A binder for this site on DPH5 from Hepatospora eriocheir has to cover a patch of aliphatic, aromatic and methionine side chains while accommodating the acidic residues along its edge. Burying the former is generally favourable, whereas burying a carboxylate without a partner is costly. All structures and outcomes here are computed rather than measured, and real binding may differ.

The target sequence is: MIRCKNENINTKVIHNVSILNCYGCYGLYSYNFGKIISIPYFTDSWKPISFFDNIVNNYNNNLHTLCLPDIKTDENRFMSINEAIKEIEYAESVKKSNIFSLNTKLIAICRFSTDDEYVVYDTAENLLSRDFGKPLHSLIFPAKLSIIEKEMLEDLFKL

The starting design is a three-helix minibinder of 65 residues: SMKERIKRAVERFLKRVEDSGDNSEENQRIKMMLREILDILDKSGDHISAEDLIIIIIIILAIAS

A model of the two together, with the target as the first chain:
């Protein structure tokens, strides 16, 4: 039990460390990323939305946000892209920042071996309708993109 | 494959920037960034790793800055 739980913890640490190492290795601040945020699971009694204030601040400063969805190791629960987007939608409904709608395009990142889909760039509405499969998942909330950036993302990651 | 899609797309964009004749500092930077992506792909072997894919996304998202 303890060994199996520790191996699951190590897999999750490797995924997050790999993303953070890529972030650090390429000087992500010089590539217009802002503060990294974690999206926490909601409970019935507590729906913390302060993570969204950081997304809004990054967006308003023309900075992209790497979003790390919550992991409840003790419950073997891993927040999906779908759950993360629903929490962003809720936070927008409360904060009314006008940076997010169902037409907002986001970058979904997932690590699965059975298909060619590791990254998808699409509207929140379309991402919500998809099953991204097994964990682990991450999300990028982009700032305003240039025409070149949009074209490249669409050529590379639109399905 | 995704590696082949990325390579073709990056080569297309690099050719567009090269063919534009624009020698601005911005376009030189864009060319450099696109060549870095091609270098990552060249070193990755037959399959692109998840780490290399994330690095490529980070580079793309920096192109207009």
């Amino acid at each position: 039990m303890i060994r199996c739980k520790n191996e699951n913890i190590n897999t999750k640490v490797i995924h997050n460390v790999s993303i953070l190492n890529c972030y650090g290795c390429y000087g992500l601040y010089s590539y217009n990323f802002g503060k990294i945020i974690s999206i926490p699971y909601f409970t019935d009694s507590w729906k913390p939305i302060s993570f969204f204030d950081n997304i809004v601040n990054n967006y308003n400063n023309n900075l992209h946000t790497l979003c790390l969805p919550d992991i409840k190791t003790d419950e073997n629960r891993f927040m999906s892209i779908n759950e993360a987007i629903k929490e962003i939608e809720y936070a927008e409904s409360v904060k009314k920042s006008n940076i997010f709608s169902l037409n907002t395009k986001l970058i979904a990142i997932c690590r699965f071996s059975t298909d060619d889909e590791y990254v998808v760039y699409d509207t929140a509405e379309n991402l919500l309708s998809r099953d991204f499969g097994k964990p682990l998942h991450s999300l990028i909330f982009p700032a305003k993109l240039s025409i070149i950036e949009k074209e490249m993302l669409e050529d590379l990651f639109k399905l | 494959s995704m590696k082949e899609r990325i390579k073709r797309a990056v080569e297309r964009f690099l050719k567009r920037v090269e063919d534009s004749g624009d020698n601005s500092e911005e376009n030189q930077r864009i060319k450099m960034m696109l060549r870095e992506i091609l270098d990552i792909l060249d070193k990755s072997g037959d399959h692109i790793s998840a780490e290399d894919l994330i690095i490529i996304i980070i580079i793309i998202l920096a192109i207009a800055s």

In the starting model, the binder's third helix lays a run of isoleucines and leucines across the target. Its first helix covers target Met152 and Leu156, and binder Arg12 and Arg16 form salt bridges with target Asp155 and Glu151. Each variant is made from the best design so far, and only improvements are carried forward.

Introducing Ala9Pro+Ala62Lys is predicted to lower binding. Binder Ala9 rests against target Leu156, while Ala62 in the third helix only grazes target Glu149. The variant has no reliable pose. Proline may disrupt the first helix, but its effect cannot be separated from that of the lysine.

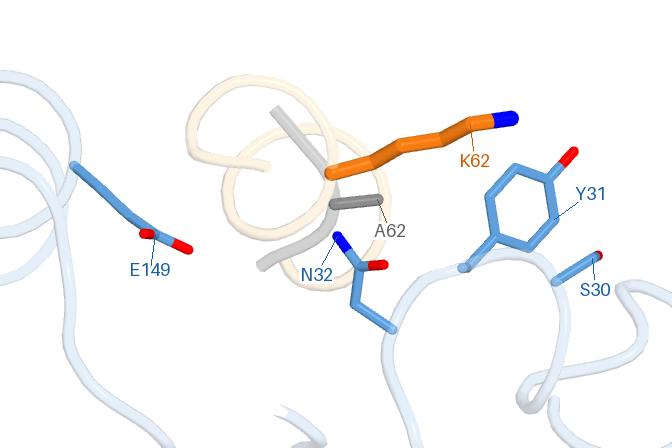
Ala62Lys near target Tyr31, Asn32 and Glu149, with the old side chain gray, the new one orange and target residues blue. Throughout, dashed lines are the polar contacts of just the one model drawn; some don't hold up in repeat predictions, and the text doesn't count them.

Modelled binding after Leu34Ala moves downward. Leu34 reaches from the binder's second helix to target Met152. Alanine is probably too short to cover that methionine, although the variant cannot be placed with confidence.

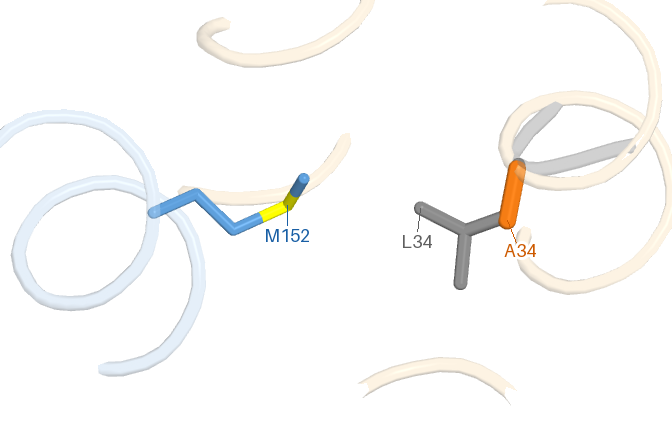
Leu34Ala laid onto the earlier design's pose, beside target Met152.

The Ile58Ala+Ile63Leu variant is expected to bind better, and it becomes the best design so far. In the third helix, Ile58 lies against target Cys22, Tyr23 and Phe33, whereas alanine only brushes target Tyr29 and Phe33. Leucine at 63 keeps the contact with target Met152, and binder Glu51 loses its hydrogen bond to target Ser18. These thinner contacts do not explain the gain, and neither replacement can be credited alone.

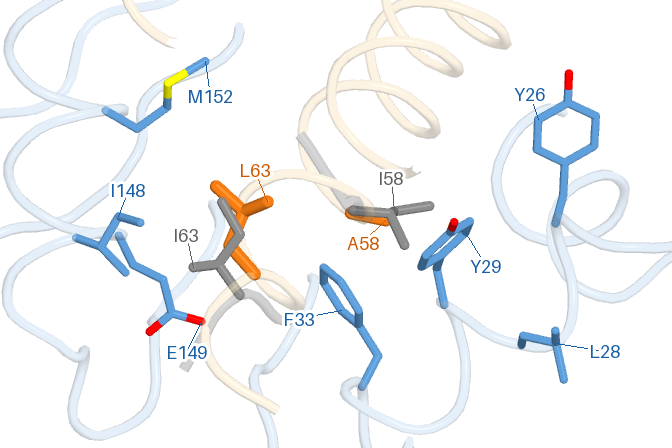
Ile58Ala+Ile63Leu with target Tyr29, Phe33, Ile148 and Met152.

Introducing Arg5Phe is predicted to lower binding sharply. In the current design, Arg5 of the first helix hydrogen-bonds to the backbone of target Asp116. A phenyl ring cannot donate that bond, which may be why no dependable pose emerges.

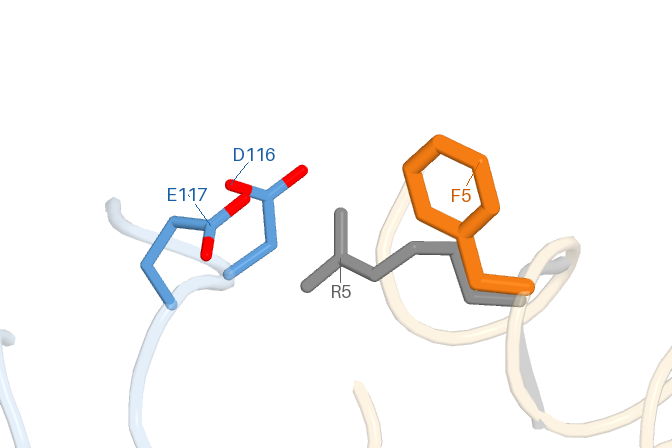
Arg5Phe laid onto the earlier design's pose, near target Asp116 and Glu117.

Per the model, binding after Leu63His falls steeply. Leu63 sits at the end of the binder's third helix against target Met152. The variant's placement is uncertain, but a polar imidazole is plausibly a poor substitute for leucine beside a methionine.

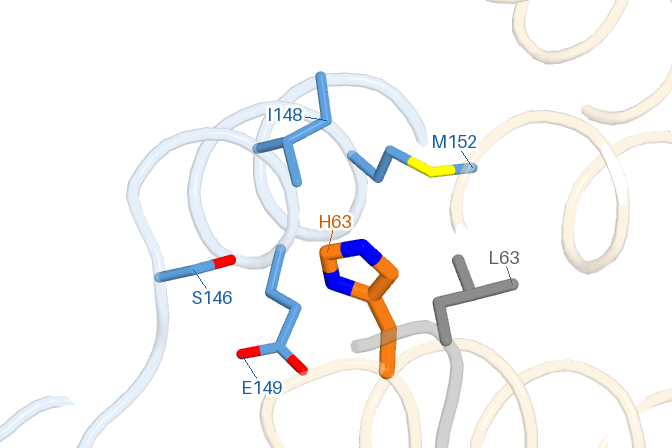
Leu63His with target Ile148, Glu149 and Met152.

The Val10Thr+Ala50Met+Ala64Gly variant is predicted to bind far better, and all three replacements are kept. Ala50, at the start of the binder's third helix, has no steady partner, whereas methionine reaches target Ile109 and Phe112. Threonine at 10 preserves the contact with target Met152, and glycine at 64 keeps the backbone hydrogen bond to target Glu149 while giving up the packing there. Elsewhere, binder Met2 gains target Val119 and Phe157, binder His47 bonds to target Asp115, and binder Ile57 leaves target Val119. The new hydrophobic contact at 50 is an attractive explanation, but it is not tested alone.

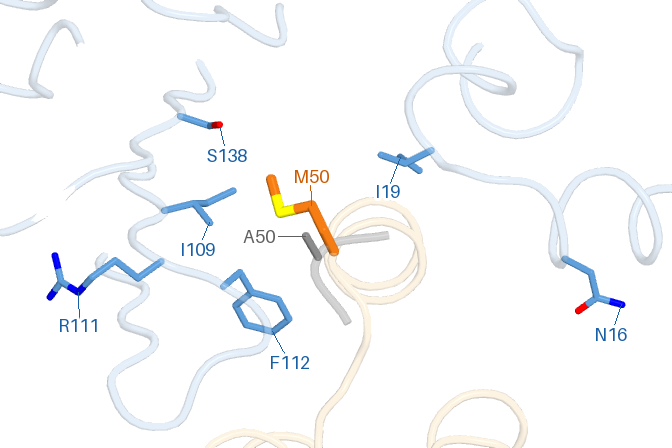
Ala50Met among target Ile19, Ile109, Arg111 and Phe112.

Introducing Leu63Met leaves predicted binding about the same, so leucine stays. Both side chains lie against target Ile148 and Met152, although the variant lacks the backbone hydrogen bond from this position to target Glu149. A flexible nonpolar chain of similar size appears to serve about as well.

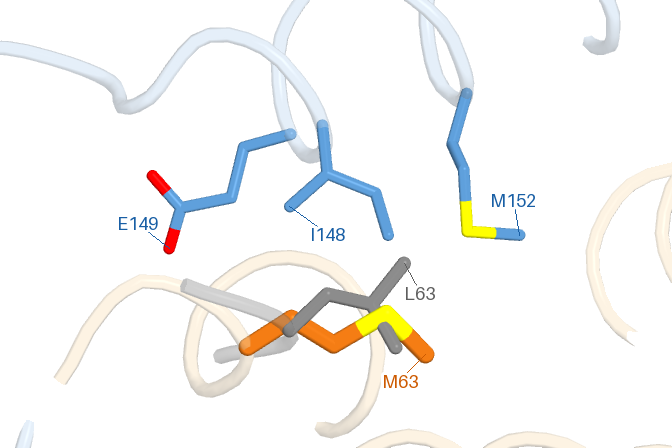
Leu63Met beside target Ile148, Glu149 and Met152.

Computed binding after Glu36Val+Glu51Phe moves far downward. In the second helix, valine loses the glancing contact that Glu36 makes with target Tyr31. In the third, Glu51 touches target Ser18, while phenylalanine meets target Tyr23 instead. That aromatic contact looks reasonable, so the contacts do not account for a loss this large.

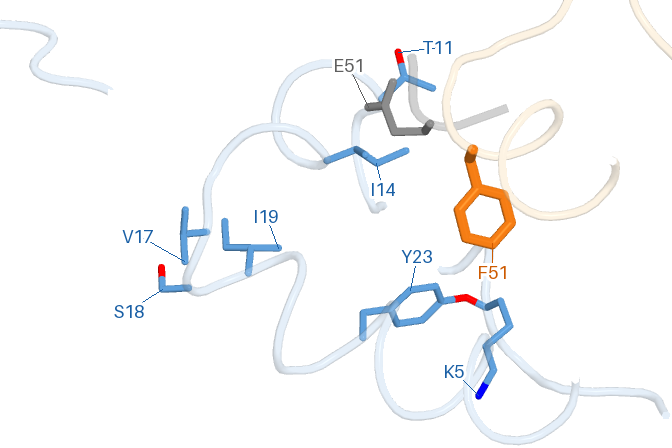
Glu51Phe with target Ser18, Ile19 and Tyr23.

The Leu63Arg variant is expected to bind far worse. Leucine covers target Ile148 and Met152, and with arginine the model finds no convincing arrangement. A charged group probably suits this nonpolar spot badly, even with target Glu149 close by.

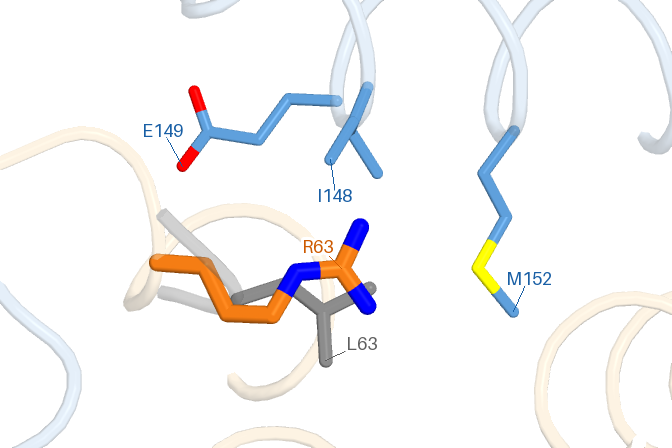
Leu63Arg near target Ile148, Glu149 and Met152.

Introducing Arg5Phe+Ile54Met+Leu63His is predicted to weaken binding greatly. Binder Arg5, which now bonds to the backbone of target Leu156, gives way to a ring that merely skims the surface. Methionine at 54 makes firmer contact with target Leu66 than isoleucine does, but histidine at 63 keeps only target Ile148, losing Met152 and the bond to Glu149. Arg5Phe and Leu63His are each damaging alone in an earlier design, making them the likely causes.

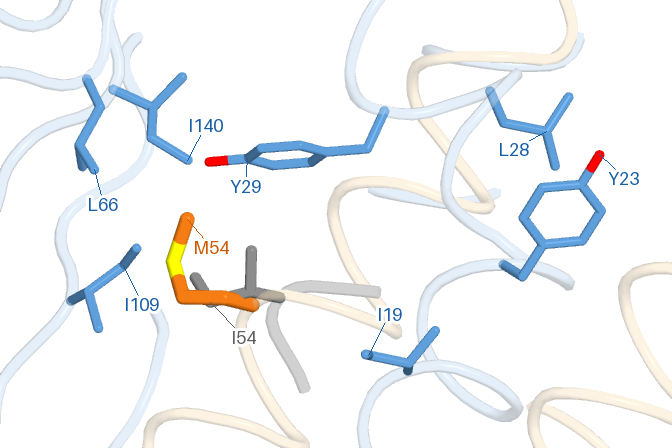
Ile54Met among target Leu28, Leu66, Ile109 and Ile140.

In the model, binding after Ile48Lys+Ser49Ala+Ile54Tyr drops a long way. In the loop before the binder's third helix, Ile48 leans on target Phe112 and Ser49 lightly touches target Phe112 and Ser113. Binder Ile54 loosely faces aliphatic residues. A charge at 48 or a bulky ring at 54 could be responsible, but there is no trustworthy pose to judge from.

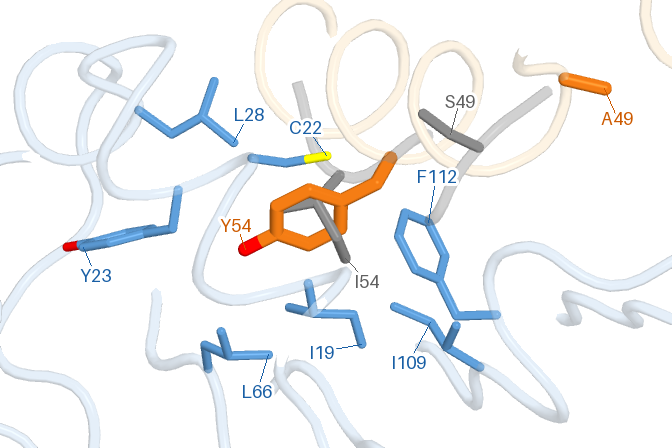
Ile54Tyr and Ser49Ala with target Tyr23, Leu66, Ile109 and Phe112.

The Met2Val+Leu61Tyr variant is computed to bind far worse. Valine at 2 gains a backbone hydrogen bond to target Glu117 but no longer reaches target Phe157. Binder Leu61 nestles among target Phe33, His64, Leu145 and Leu153, with a backbone bond to that histidine. Tyrosine loses the bond, along with target Phe33 and Leu153, and meets target Asn32, Ala143 and Glu149. It may be too large and polar for the pocket, though the valine could share the blame.

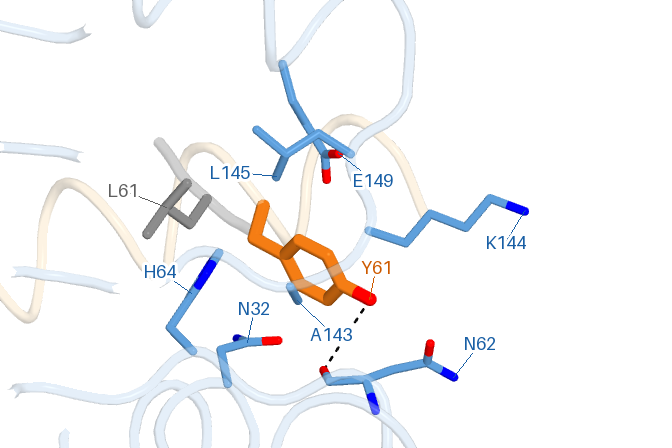
Leu61Tyr with target Asn32, His64, Leu145 and Glu149.

Introducing His47Asn+Glu51Ala+Ala62Ser leaves modelled binding essentially intact, and the replacements are not kept. Asparagine loses the hydrogen bond to target Asp115, alanine loses the contact with target Ser18, and serine gains a bond to the backbone of target Tyr31. Either these polar contacts matter little, or the gain offsets the losses.

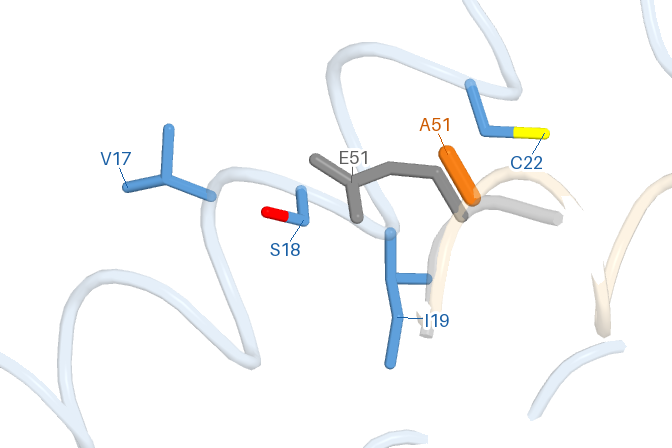
Glu51Ala near target Ser18, Ile19 and Cys22.

Predicted binding after Glu51Ser+Ile54Met+Leu63Thr moves sharply downward. Serine at 51 gives up target Ser18 and only grazes target Cys22, against which methionine at 54 now settles. Threonine at 63 hardly reaches target Ile148 and Met152. Poor coverage there would fit the other polar replacements at 63, but this variant does not isolate it.

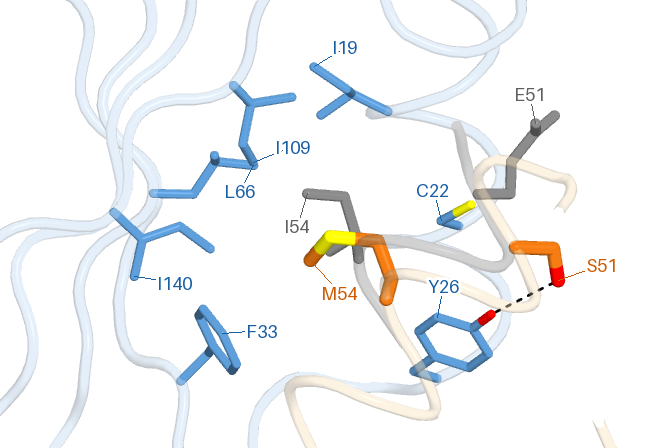
Ile54Met and Glu51Ser with target Ile19, Cys22, Tyr26 and Leu66.

The Ile55Arg variant is predicted to bind better and becomes the best design so far. Ile55, in the binder's third helix, has no steady target contact by this stage, and arginine only lightly touches target Cys25 and Tyr31. No salt bridge appears. Perhaps a long, water-compatible side chain suits this edge better than an unused hydrophobic one.

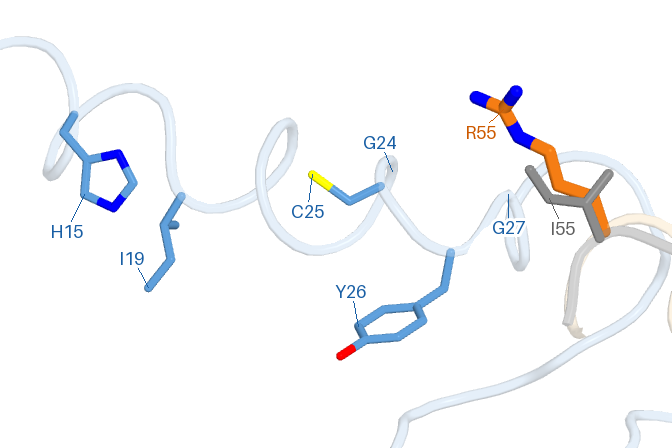
Ile55Arg beside target Gly24, Cys25 and Tyr26.

Introducing Ser49His+Ile59Leu is expected to lower binding. Histidine loses serine's light contacts with target Phe112 and Ser113, and nearby binder His47 loses its bond to target Asp115. Leucine at 59 lies against target Tyr31, as isoleucine does. This suggests a disturbed loop, without excluding an effect of the leucine.

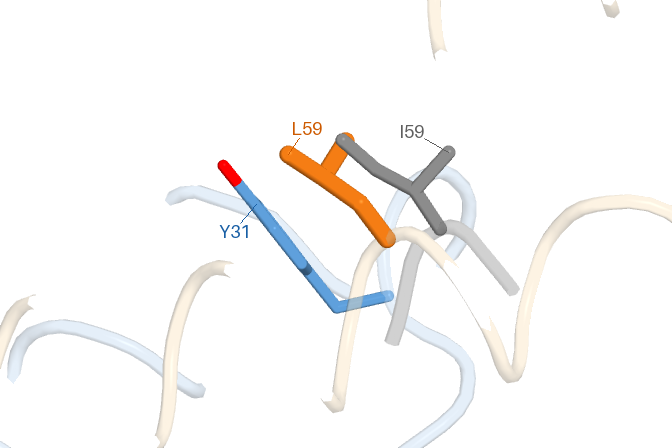
Ile59Leu against target Tyr31.

Per the model, binding after Phe13Tyr+Ala58Gln+Leu63Arg falls far below that of the best design so far. Binder Phe13 spans target Ile148, Glu151, Met152 and Asp155, and tyrosine keeps only the methionine and aspartate. Glutamine at 58 trades target Phe33 for Leu28, while arginine at 63 abandons target Ile148 and Met152. Given its effect alone, the arginine may explain much of the loss.

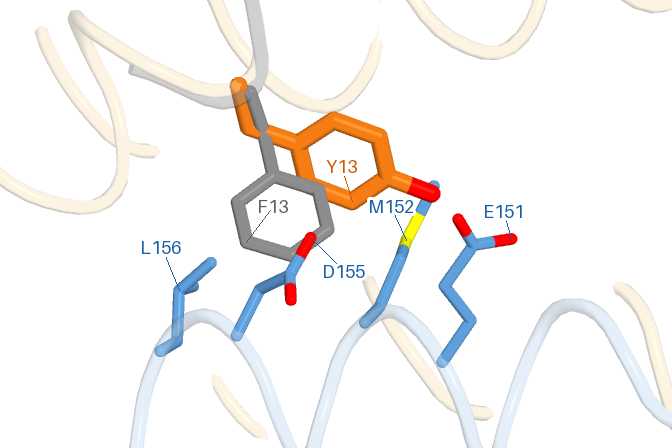
Phe13Tyr, with the old binder laid onto the new pose, near target Glu151, Met152 and Asp155.

The Asp19Asn variant is predicted to bind about equally and is not kept. Neither side chain at this first-helix position makes a steady contact with the target, which is presumably why removing the charge matters little.

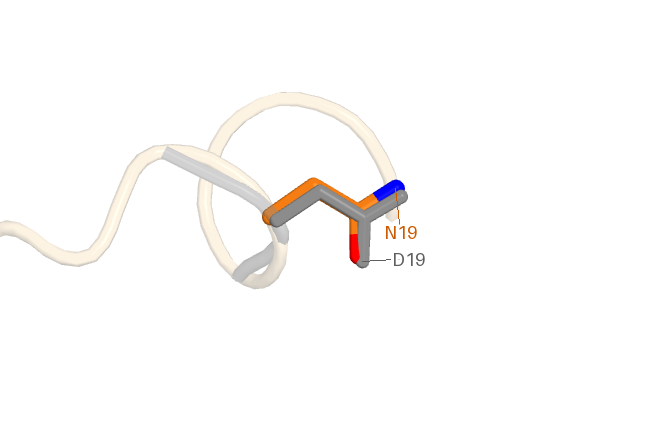
Asp19Asn, with no target residue close enough to be drawn.

The best design overall carries Val10Thr+Ala50Met+Ile55Arg+Ile58Ala+Ile63Leu+Ala64Gly and is predicted to bind far better than the start, with a confidently modelled interface. Its sequence is: SMKERIKRATERFLKRVEDSGDNSEENQRIKMMLREILDILDKSGDHISMEDLIRIIAIILALGS

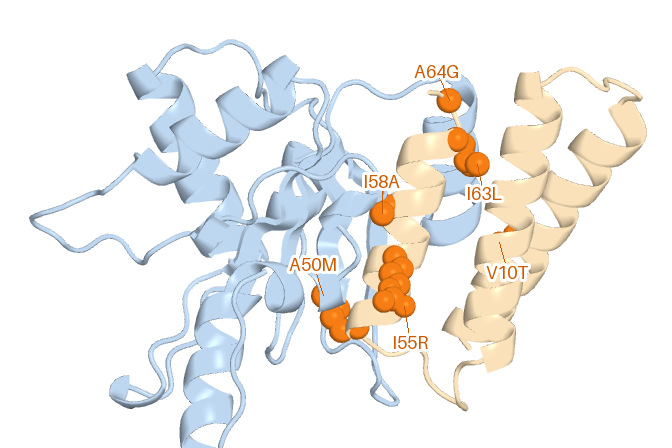
The whole final complex, with the target pale blue, the binder pale orange and side chains that differ from the start as orange spheres.

The predictions favor a binder that surrounds target Ile148, Met152 and Leu153 with nonpolar side chains, here binder Phe13, Ile30, Leu34, Ile60 and Leu63. The evidence is clearest at binder position 63, which takes leucine or methionine, and at 34, where alanine falls short. Along the third helix, the favored design fits Leu61 between target Phe33 and His64, has a small alanine at 58, and covers target Phe112 with Met50 and Leu53, helped by Ile48 in the loop. Those preferences rest on contacts and combined replacements, so they are less certain.

Around the rim, the predictions favor arginine at binder positions 5 and 55, and the modelled interface retains salt bridges from binder Arg12 and Arg16 to target Asp155 and Glu151. They argue against polar or charged side chains at 63, phenylalanine at 5 and shortening at 34, and more tentatively against proline at 9, lysine at 48 and tyrosine at 54 or 61.